# Mutating a minibinder against an NTF2 fold immunity protein

The target is an NTF2 fold immunity protein domain-containing protein from Pseudomonadota.

Target sequence: MESVERLRCFIEDMLEWETSFGSKRRAHQREMPDDQEGRLCLVQDNREKLLGIFEKHLSSSALATTAQARLSTMGTARPPEYAQLIVEGTEAQVGKKVYIETYNEKSIVSRRRYSMVFDGEDSRVDAIYAWRESSDKWEKMRAI

Starting binder, the first template: GLEARIEAMSLAELEAFLGRLEDHLINPEPINWEEIGLPPGDDSNDAQYDRARERLTEVGFQVIRRLREVKAQ

Co-folded model of the target and the binder:
């Protein structure tokens, strides 16, 4: 799978997961605040879904590191973190990696850069970098 | 209030404040209200945490707008 297509599919899967899980978690907290067992089942079901997304799209390195951080926290945001738009013309090969920028106008951390690595002909998401407006620097995100 | 506080900040203060907001928005971590320098909000459950992050985003846009104004002077 080509890098831009891989990234698009990953972002789509993550956005769906984030919005679906986030909405269900908030509704459960509101409607059934005393149902601890139901809450834990909801979290576990969605952890399994998230792991499936990561196995489908991530490099082995990302799976072993930044994916584990996200699986531990199960964080979601409103507005969604993964409401990302691929910025056309930003795909660039640097050595063995491909970098692609995305944009989220609803975040103060609006610019991202995704690094992609190859497993044979199959491109995989390897890392995410966030642009810091305060310091004009890219920072590698600790969780994907 | 907070708008007046942002308006009074120097360039260096705006950059530091924005940096602290960015720290809490780049990585999904518990909000450190004291480090950010804001009155504690409710982040006691996942839904309240989401609202707190939404509020931090709103504050962040105010800071960015002011930072850009100061840099343009």
């Amino acid at each position: 799978m080509e890098s831009v297509e891989r990234l698009r599919c990953f972002i789509e899967d993550m956005l769906e997961w984030e919005t679906s899980f986030g909405s269900k978690r908030r509704a459960h907290q509101r409607e059934m605040p005393d149902d601890q067992e139901g809450r834990l089942c909801l979290v576990q079901d969605n952890r399994e879904k998230l792991l499936g997304i990561f196995e489908k799209h991530l490099s082995s390195s990302a799976l072993a590191t930044t994916a584990q951080a996200r699986l531990s926290t199960m964080g979601t945001a409103r507005p969604p973190e993964y409401a990302q738009l691929i910025v056309e013309g930003t795909e660039a090969q640097v050595g063995k990696k491909v970098y692609i920028e995305t944009y989220n106008e609803k975040s103060i951390v609006s610019r991202r850069r995704y690094s992609m690595v190859f497993d044979g002909e199959d491109s995989r998401v390897d890392a995410i970098y966030a642009w810091r407006e305060s310091s004009d620097k890219w920072e590698k995100m600790r969780a994907i | 209030g907070l708008e007046a506080r942002i308006e009074a900040m120097s360039l260096a203060e705006l950059e530091a404040f924005l940096g602290r907001l960015e720290d809490h928005l780049i990585n999904p971590e518990p909000i450190n209200w004291e480090e950010i320098g804001l009155p504690p909000g409710d982040d006691s459950n996942d839904a309240q945490y989401d609202r707190a992050r939404e509020r931090l985003t709103e504050v962040g846009f105010q800071v960015i707008r002011r930072l850009r104004e100061v840099k343009a002077q």

All structures and binding effects here are computed predictions, not measurements.

## E22P+D50M

Does E22P+D50M improve, impair or maintain binding?

Result: It likely impairs binding severely.

In the template, Glu22 on helix 2 forms a salt bridge with target Arg132 and hydrogen bonds with target Glu133 and Ser134. Binder Asp50, on helix 3, pairs with target Arg26. The mutant cannot be placed reliably on the target. Losing these charges could explain that, as could proline distorting the helix.

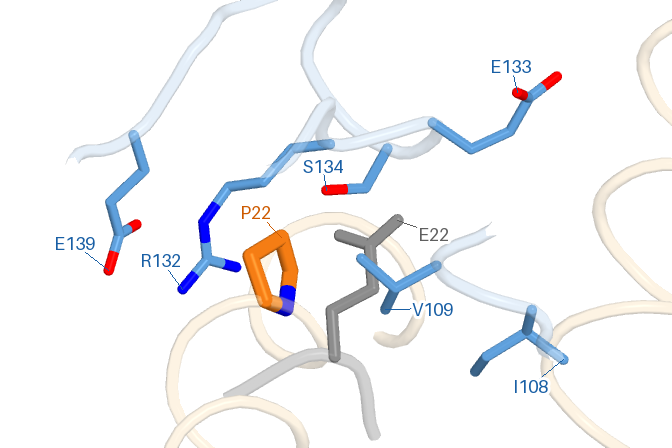
E22P overlaid on the template's pose near target Arg132, Glu133 and Ser134, with the old side chain gray, the new one orange and target residues blue. In every panel, a dashed line is a polar contact in that particular model; the discussion ignores those that don't recur across predictions.

## D46F+D50I

In which direction does D46F+D50I push binding?

Result: Nowhere; predicted binding stays about level.

On binder helix 3, Asp46 and Asp50 give up salt bridges to target Arg25 and Arg26. Phe46 rests against those arginines instead, while Ile50 only grazes target Thr76 and Arg78. The new packing may offset the lost charge pairing. The template stays.

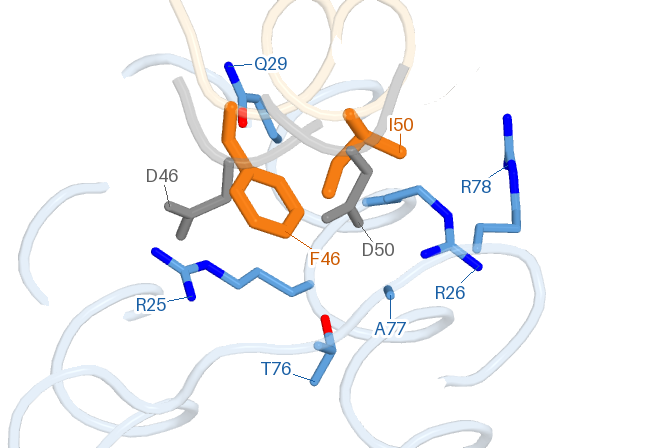
D46F+D50I beside target Arg25, Arg26, Thr76 and Arg78.

## I26Q

Would one expect I26Q to bind less well than the template?

Result: No, better binding is predicted.

Ile26, on binder helix 2, lies against target Val109, Ala130 and Arg132. The more polar glutamine keeps only Val109. Elsewhere, binder Glu22 gains target Val109 and binder Pro28 reaches target Gly75, while contacts with target Arg142 disappear. These exchanges do not clearly explain the gain. I26Q becomes the template.

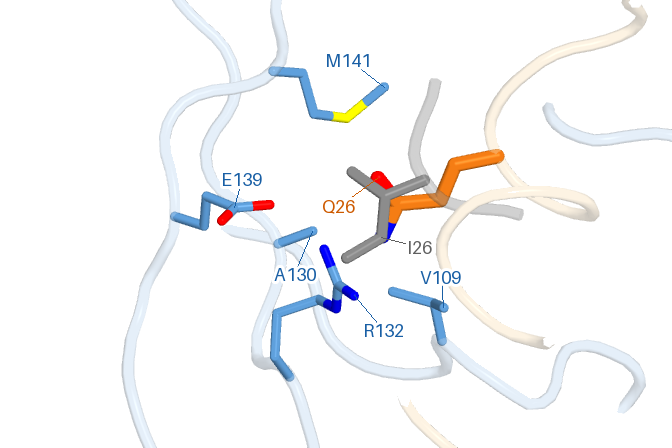
I26Q with target Val109, Ala130 and Arg132.

## D46E+G60A

D46E+G60A: good idea or bad idea for binding?

Result: Bad idea; predicted binding drops sharply.

In this template, Asp46 pairs with target Arg39. The longer Glu46 loses that bridge but still touches target Arg25. Further along helix 3, Ala60 presses on target Ile108, which glycine hardly reaches, and binder Glu22 and Gln26 lose target Val109. The added methyl may nudge the binder out of place, though either mutation could be responsible.

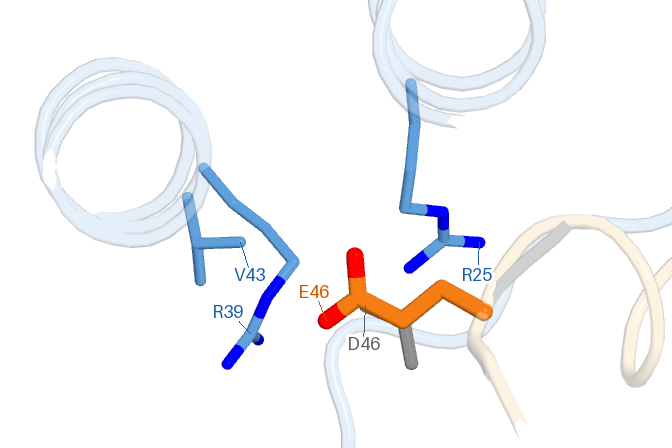
D46E near target Arg25 and Arg39, with the old binder overlaid on the new pose.

## E15R+N27R

Does E15R+N27R improve or worsen binding to the target?

Result: It is predicted to improve it.

Both positions are on binder helix 2. Glu15 only brushes target Ser134, whereas Arg15 hydrogen bonds to its backbone and pairs with target Asp136. Asn27 has no stable partner, but Arg27 bridges to target Glu81 and bonds to the backbone of target Ala143 and Ile144. Together these gains seem to outweigh Arg27's closeness to the target's positive Arg70 and Arg112. Both mutations join the template.

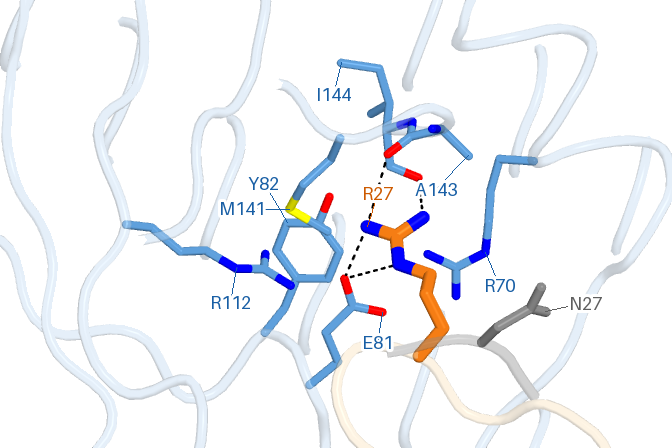
N27R among target Arg70, Glu81, Arg112, Ala143 and Ile144.

## L21W

Quick check on L21W: gain, loss or wash?

Result: A predicted loss.

Leucine and tryptophan alike only skim target Ile108 from helix 2, so the large ring adds no useful packing. Farther away, binder Asp46 trades target Arg25, Arg26 and Gln29 for Arg30, and binder Glu29 gains salt bridges. The cause of the loss is unclear.

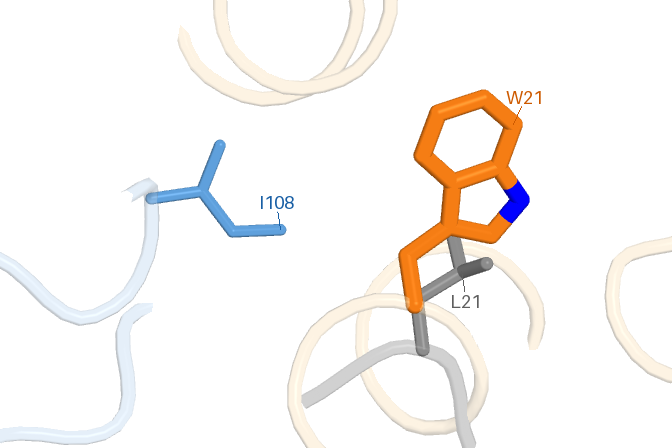
L21W next to target Ile108.

## L25Y

What is your estimate for L25Y: is binding improved, impaired or maintained?

Result: Likely impaired.

Leu25, on binder helix 2, sits against target Ile108. Tyrosine keeps that contact and adds target Ser107, but binder Pro28 leaves target Thr76 and Ala77, and binder Asp46 leaves target Arg26. Accommodating the ring may cost packing elsewhere.

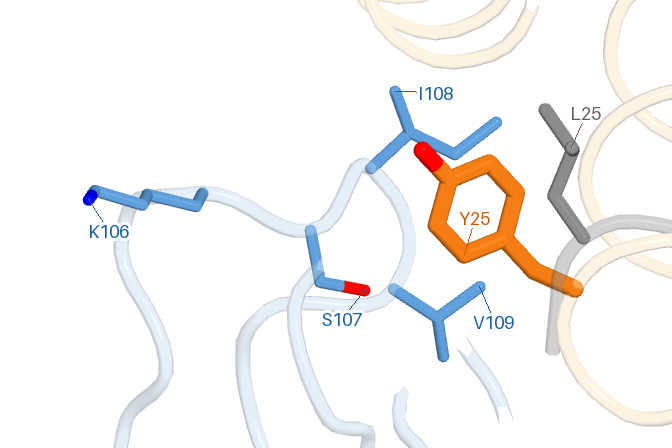
L25Y beside target Ser107, Ile108 and Val109.

## R15E+K71R

Which way does R15E+K71R move binding?

Result: Neither way; it is expected to stay put.

Returning binder position 15 to glutamate removes its links to target Ser134 and Asp136. On helix 3, Arg71 retains lysine's bridge to Asp136 and adds hydrogen bonds to the backbone of target Glu133 and Ser134. One arginine may compensate for the other on this loop, or Arg15 may matter little. The template is unchanged.

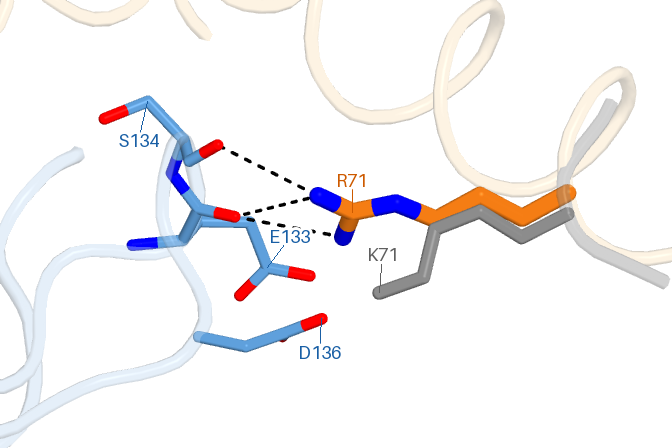
K71R with target Glu133, Ser134 and Asp136.

## L18F+E22D

Is L18F+E22D expected to bind less well than the template?

Result: Yes, far weaker binding is predicted.

On binder helix 2, Leu18 covers target Glu133 and Ser134, while Glu22 hydrogen bonds to them and pairs with target Arg132. The mutant yields no trustworthy bound structure. Aspartate keeps the charge but may be too short for this network, and phenylalanine may crowd the same loop.

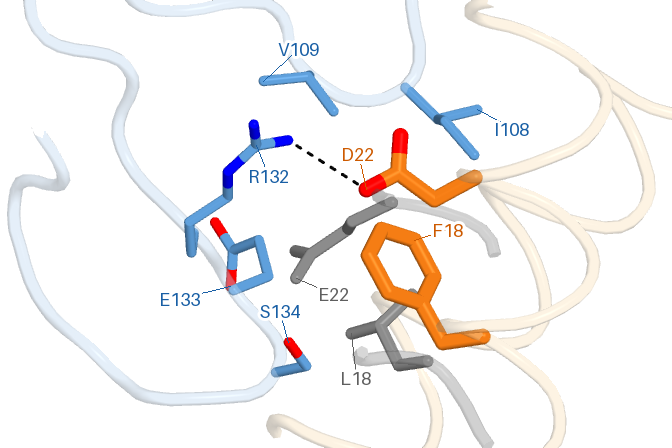
L18F+E22D near target Arg132, Glu133 and Ser134.

## Q26I+D46P

Is Q26I+D46P a good or a bad idea for binding?

Result: A good one; predicted affinity rises.

Where binder Gln26 touches only target Val109, Ile26 also reaches Ala130, Arg132, Glu139 and Met141, and its backbone bonds to that of target Arg142. Binder Pro46 gives up aspartate's polar links but nestles against target Arg25, Arg26 and Gln29. It sits at the start of helix 3, where proline is usually tolerated. Binder Arg27 now pairs with target Glu139.

Glutamine ranked above isoleucine earlier, so the gain may come from proline, or from isoleucine fitting better beside Arg27. Both mutations enter the template.

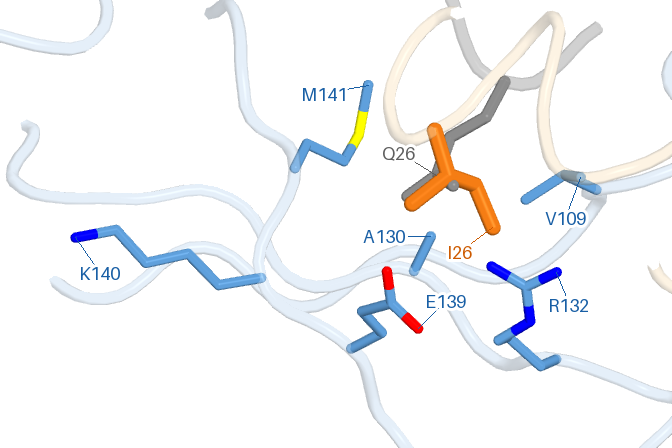
Q26I among target Val109, Ala130, Arg132, Glu139 and Met141, with the old binder overlaid on the new pose.

## T57D+G60A

Can you tell whether T57D+G60A improves or worsens binding?

Result: It worsens the computed binding.

Position 57 on binder helix 3 makes little contact as either threonine or aspartate. Ala60 again meets target Ile108, while binder Leu56 loses it. The methyl may displace a more useful contact, or a charge near this hydrophobic residue may be costly.

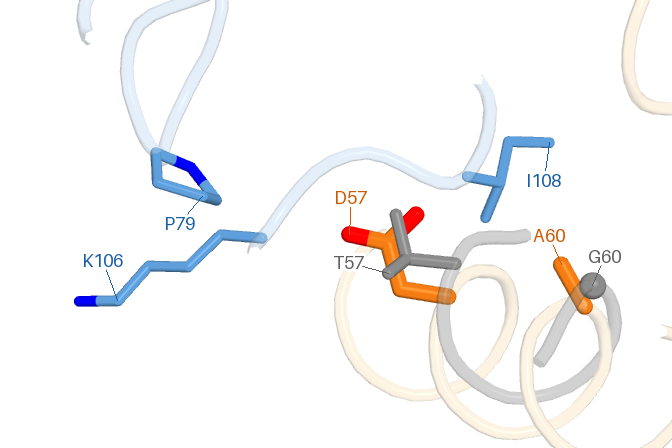
T57D+G60A near target Pro79, Lys106 and Ile108.

## D50L+I64P

D50L+I64P: gain, loss or wash?

Result: A large predicted loss.

Binder Leu50 swaps the salt bridge with target Arg26 for packing against Arg25. Binder Pro64 keeps isoleucine's contact with target Ile108 but drops Glu133, and binder Arg15 loses target Ser134 and Asp136. A proline deep in helix 3 probably disrupts its backbone, although this pair does not isolate that effect.

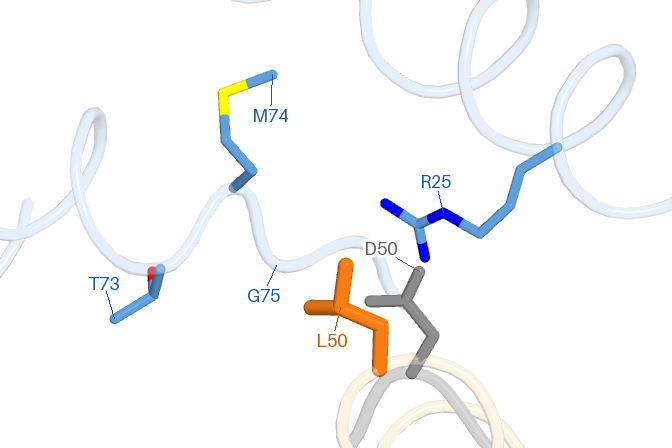
D50L near target Arg25 and Met74, with the old binder overlaid on the new pose.

## L25Y+P46D

Would you estimate that L25Y+P46D improves, impairs or maintains binding?

Result: It likely impairs it.

Binder Tyr25 touches target Ile108 and Val109, just as leucine does. Binder Asp46 bridges to target Arg26 and Arg30 but sheds proline's packing against Arg25 and Gln29. Binder Asp50 loses its own bridge to Arg26, so the acids may compete. Tyrosine, already unfavorable alone, could also account for the decline.

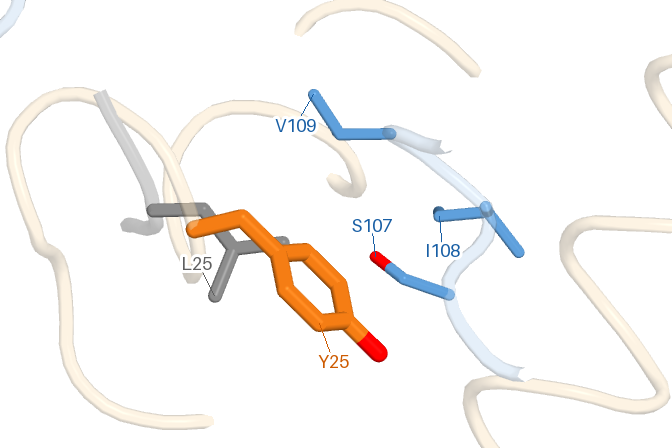
L25Y with target Ser107, Ile108 and Val109.

## I26M+T57D

In which direction does I26M+T57D push binding?

Result: Steeply downward, in the prediction.

Binder Met26 keeps much of isoleucine's packing but loses target Met141 and the backbone bond to Arg142. Binder Asp57 gains hydrogen bonds to target Ser107 and the Ile108 backbone. Meanwhile, binder Leu56 leaves Ile108 and binder Arg27 loses its bridge to target Glu139. The new polar bonds apparently cannot repay these losses.

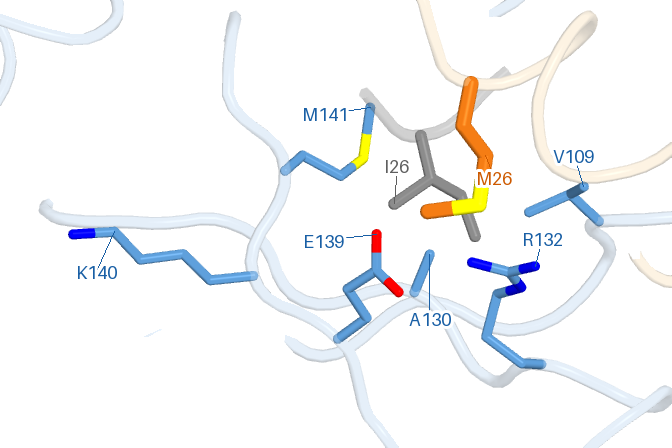
I26M among target Val109, Ala130, Arg132, Glu139 and Met141.

## E22Q+L25Y

Should we expect E22Q+L25Y to bind less well than the template?

Result: Yes, weaker binding is expected.

The binder's neutral Gln22 loses the salt bridge to target Arg132 and the original loop hydrogen bonds, bonding instead to target Glu133 and the Ile108 backbone. Tyr25 adds no partners, and binder Leu67 and Arg68 let go of Glu133. The missing charge plausibly hurts, but L25Y also lowers predicted binding by itself.

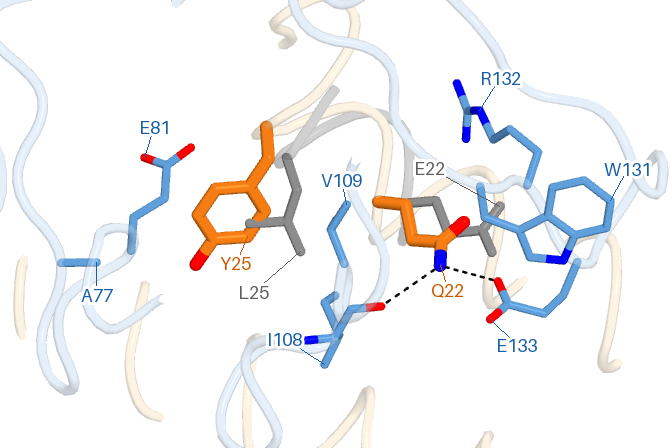
E22Q+L25Y near target Ile108, Val109, Arg132 and Glu133.

## R15G+I26V

How about R15G+I26V: good idea or bad?

Result: Bad; modelled binding falls.

Binder Gly15 loses arginine's links to target Ser134 and Asp136, and may loosen the helix. The smaller Val26 holds target Val109 and Met141 and gains a backbone hydrogen bond to target Arg112, but no longer reaches Ala130, Arg132, Glu139 or Arg142. Either change could contribute.

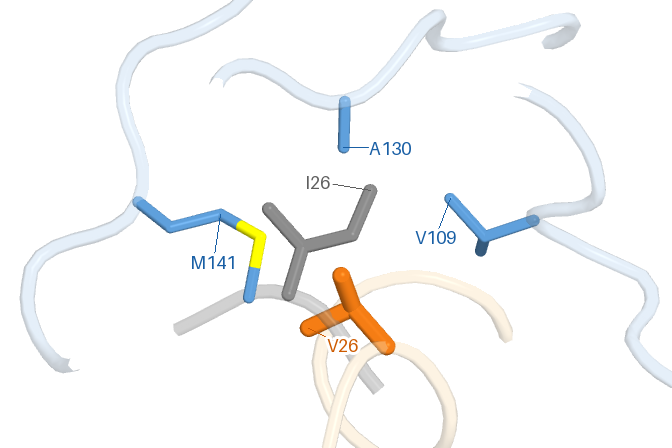
I26V beside target Val109, Ala130 and Met141, with the old binder overlaid on the new pose.

## I26Y+I64F

Is I26Y+I64F predicted to improve or worsen binding to the target?

Result: It is predicted to worsen it greatly.

Binder Tyr26 retains only target Val109 from isoleucine's broad patch. Binder Phe64 keeps target Glu133 but loses Ile108, which also parts from binder Leu56. Larger side chains making less contact suggest that one or both rings fit poorly.

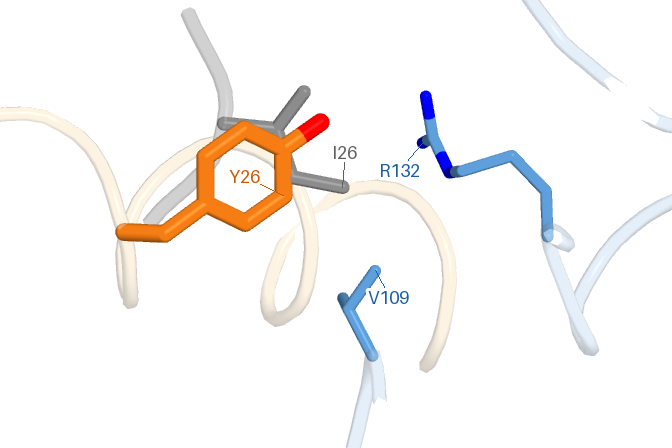
I26Y near target Val109 and Arg132, with the old binder overlaid on the new pose.

## I26R+P46Y

Quick check on I26R+P46Y: gain, loss or wash?

Result: A computed loss.

Binder Arg26 takes over the bridge to target Glu139 from binder Arg27, but sits near the target's positive Arg132 and forfeits most of isoleucine's packing. Binder Tyr46 covers the same target residues as proline, which makes position 26 the likelier cause.

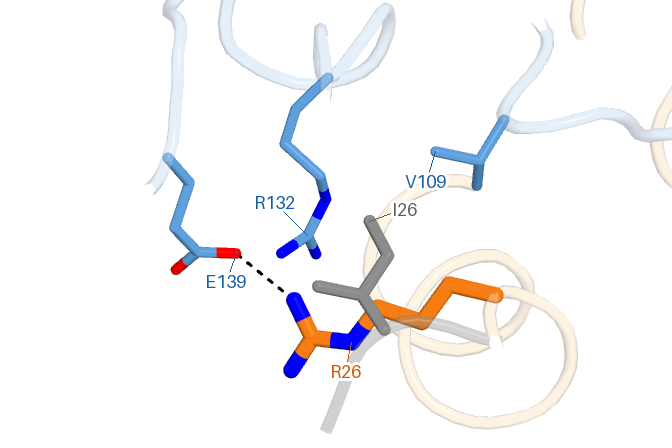
I26R with target Val109, Arg132 and Glu139, with the old binder overlaid on the new pose.

## D23Y+G60Y

Does D23Y+G60Y improve, impair or maintain binding?

Result: It likely impairs it greatly.

On binder helix 2, Tyr23 loses aspartate's bridge to target Arg132 and finds no lasting partner. Binder Tyr60 leans on target Ile108 and bonds to its backbone, but the binder shifts, and its Gly19 and Glu22 lose contacts with Arg132. The ring at 60 may act as a wedge, compounding the missing bridge.

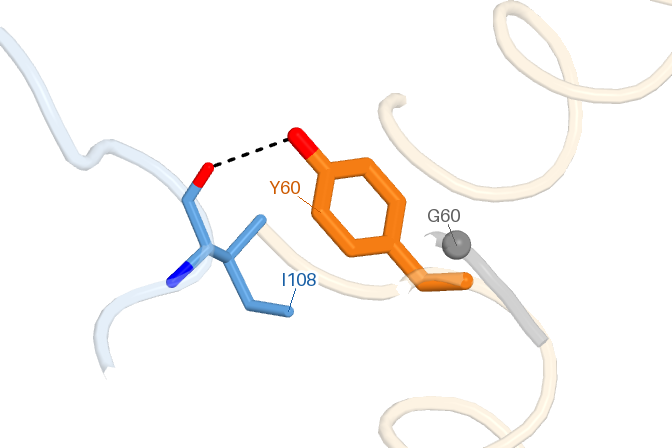
G60Y next to target Ile108.

## The best design: E15R+N27R+D46P

The top-ranked design is the template left by Q26I+D46P. With position 26 back to isoleucine, it differs from the start by E15R+N27R+D46P. Its interface is confidently modelled, and its predicted binding is far better than the starting binder's.

Final sequence: GLEARIEAMSLAELRAFLGRLEDHLIRPEPINWEEIGLPPGDDSNPAQYDRARERLTEVGFQVIRRLREVKAQ

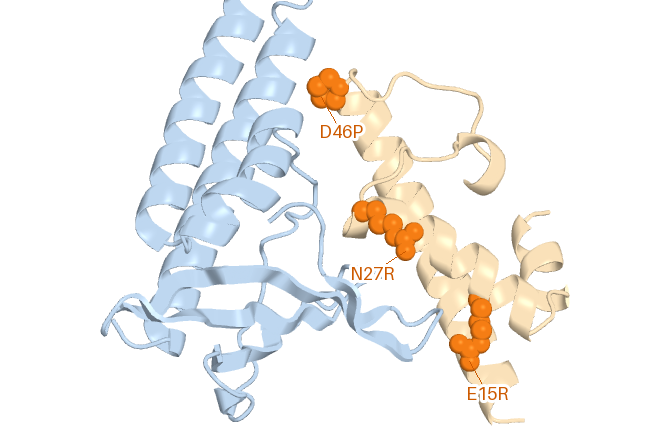
The final complex, with the target pale blue, the binder pale orange and the side chains changed by E15R+N27R+D46P as orange spheres.

## What this target wants from a binder

The predictions favor a polar network around the target's stretch from Arg132 to Asp136. Binder Glu22 is central, and every mutant replacing it fares worse, though each carries another mutation. Binder Asp23 also pairs with Arg132, while the binder's positive Arg15, Arg68 and Lys71 meet target Glu133 or Asp136, and its Arg27 reaches target Glu139.

Around target Ile108 and Val109, they favor aliphatic side chains at binder positions 25, 56 and 64, alongside the existing Phe61 and a glycine at 60. Binder Ile26 gives the broadest packing at its site, although glutamine does better in the starting background.

Against the target helix bearing Arg25, Arg26 and Gln29, the favored design places Pro46 and Asp50. This patch appears more tolerant, since a hydrophobic pair can match the original acids.

The predictions argue against prolines within helices, aromatic replacements at binder positions 21 and 25 and, on the evidence of paired mutations, rings at 26 or 64 and added bulk at 60. A new contact is worth judging by what it displaces elsewhere.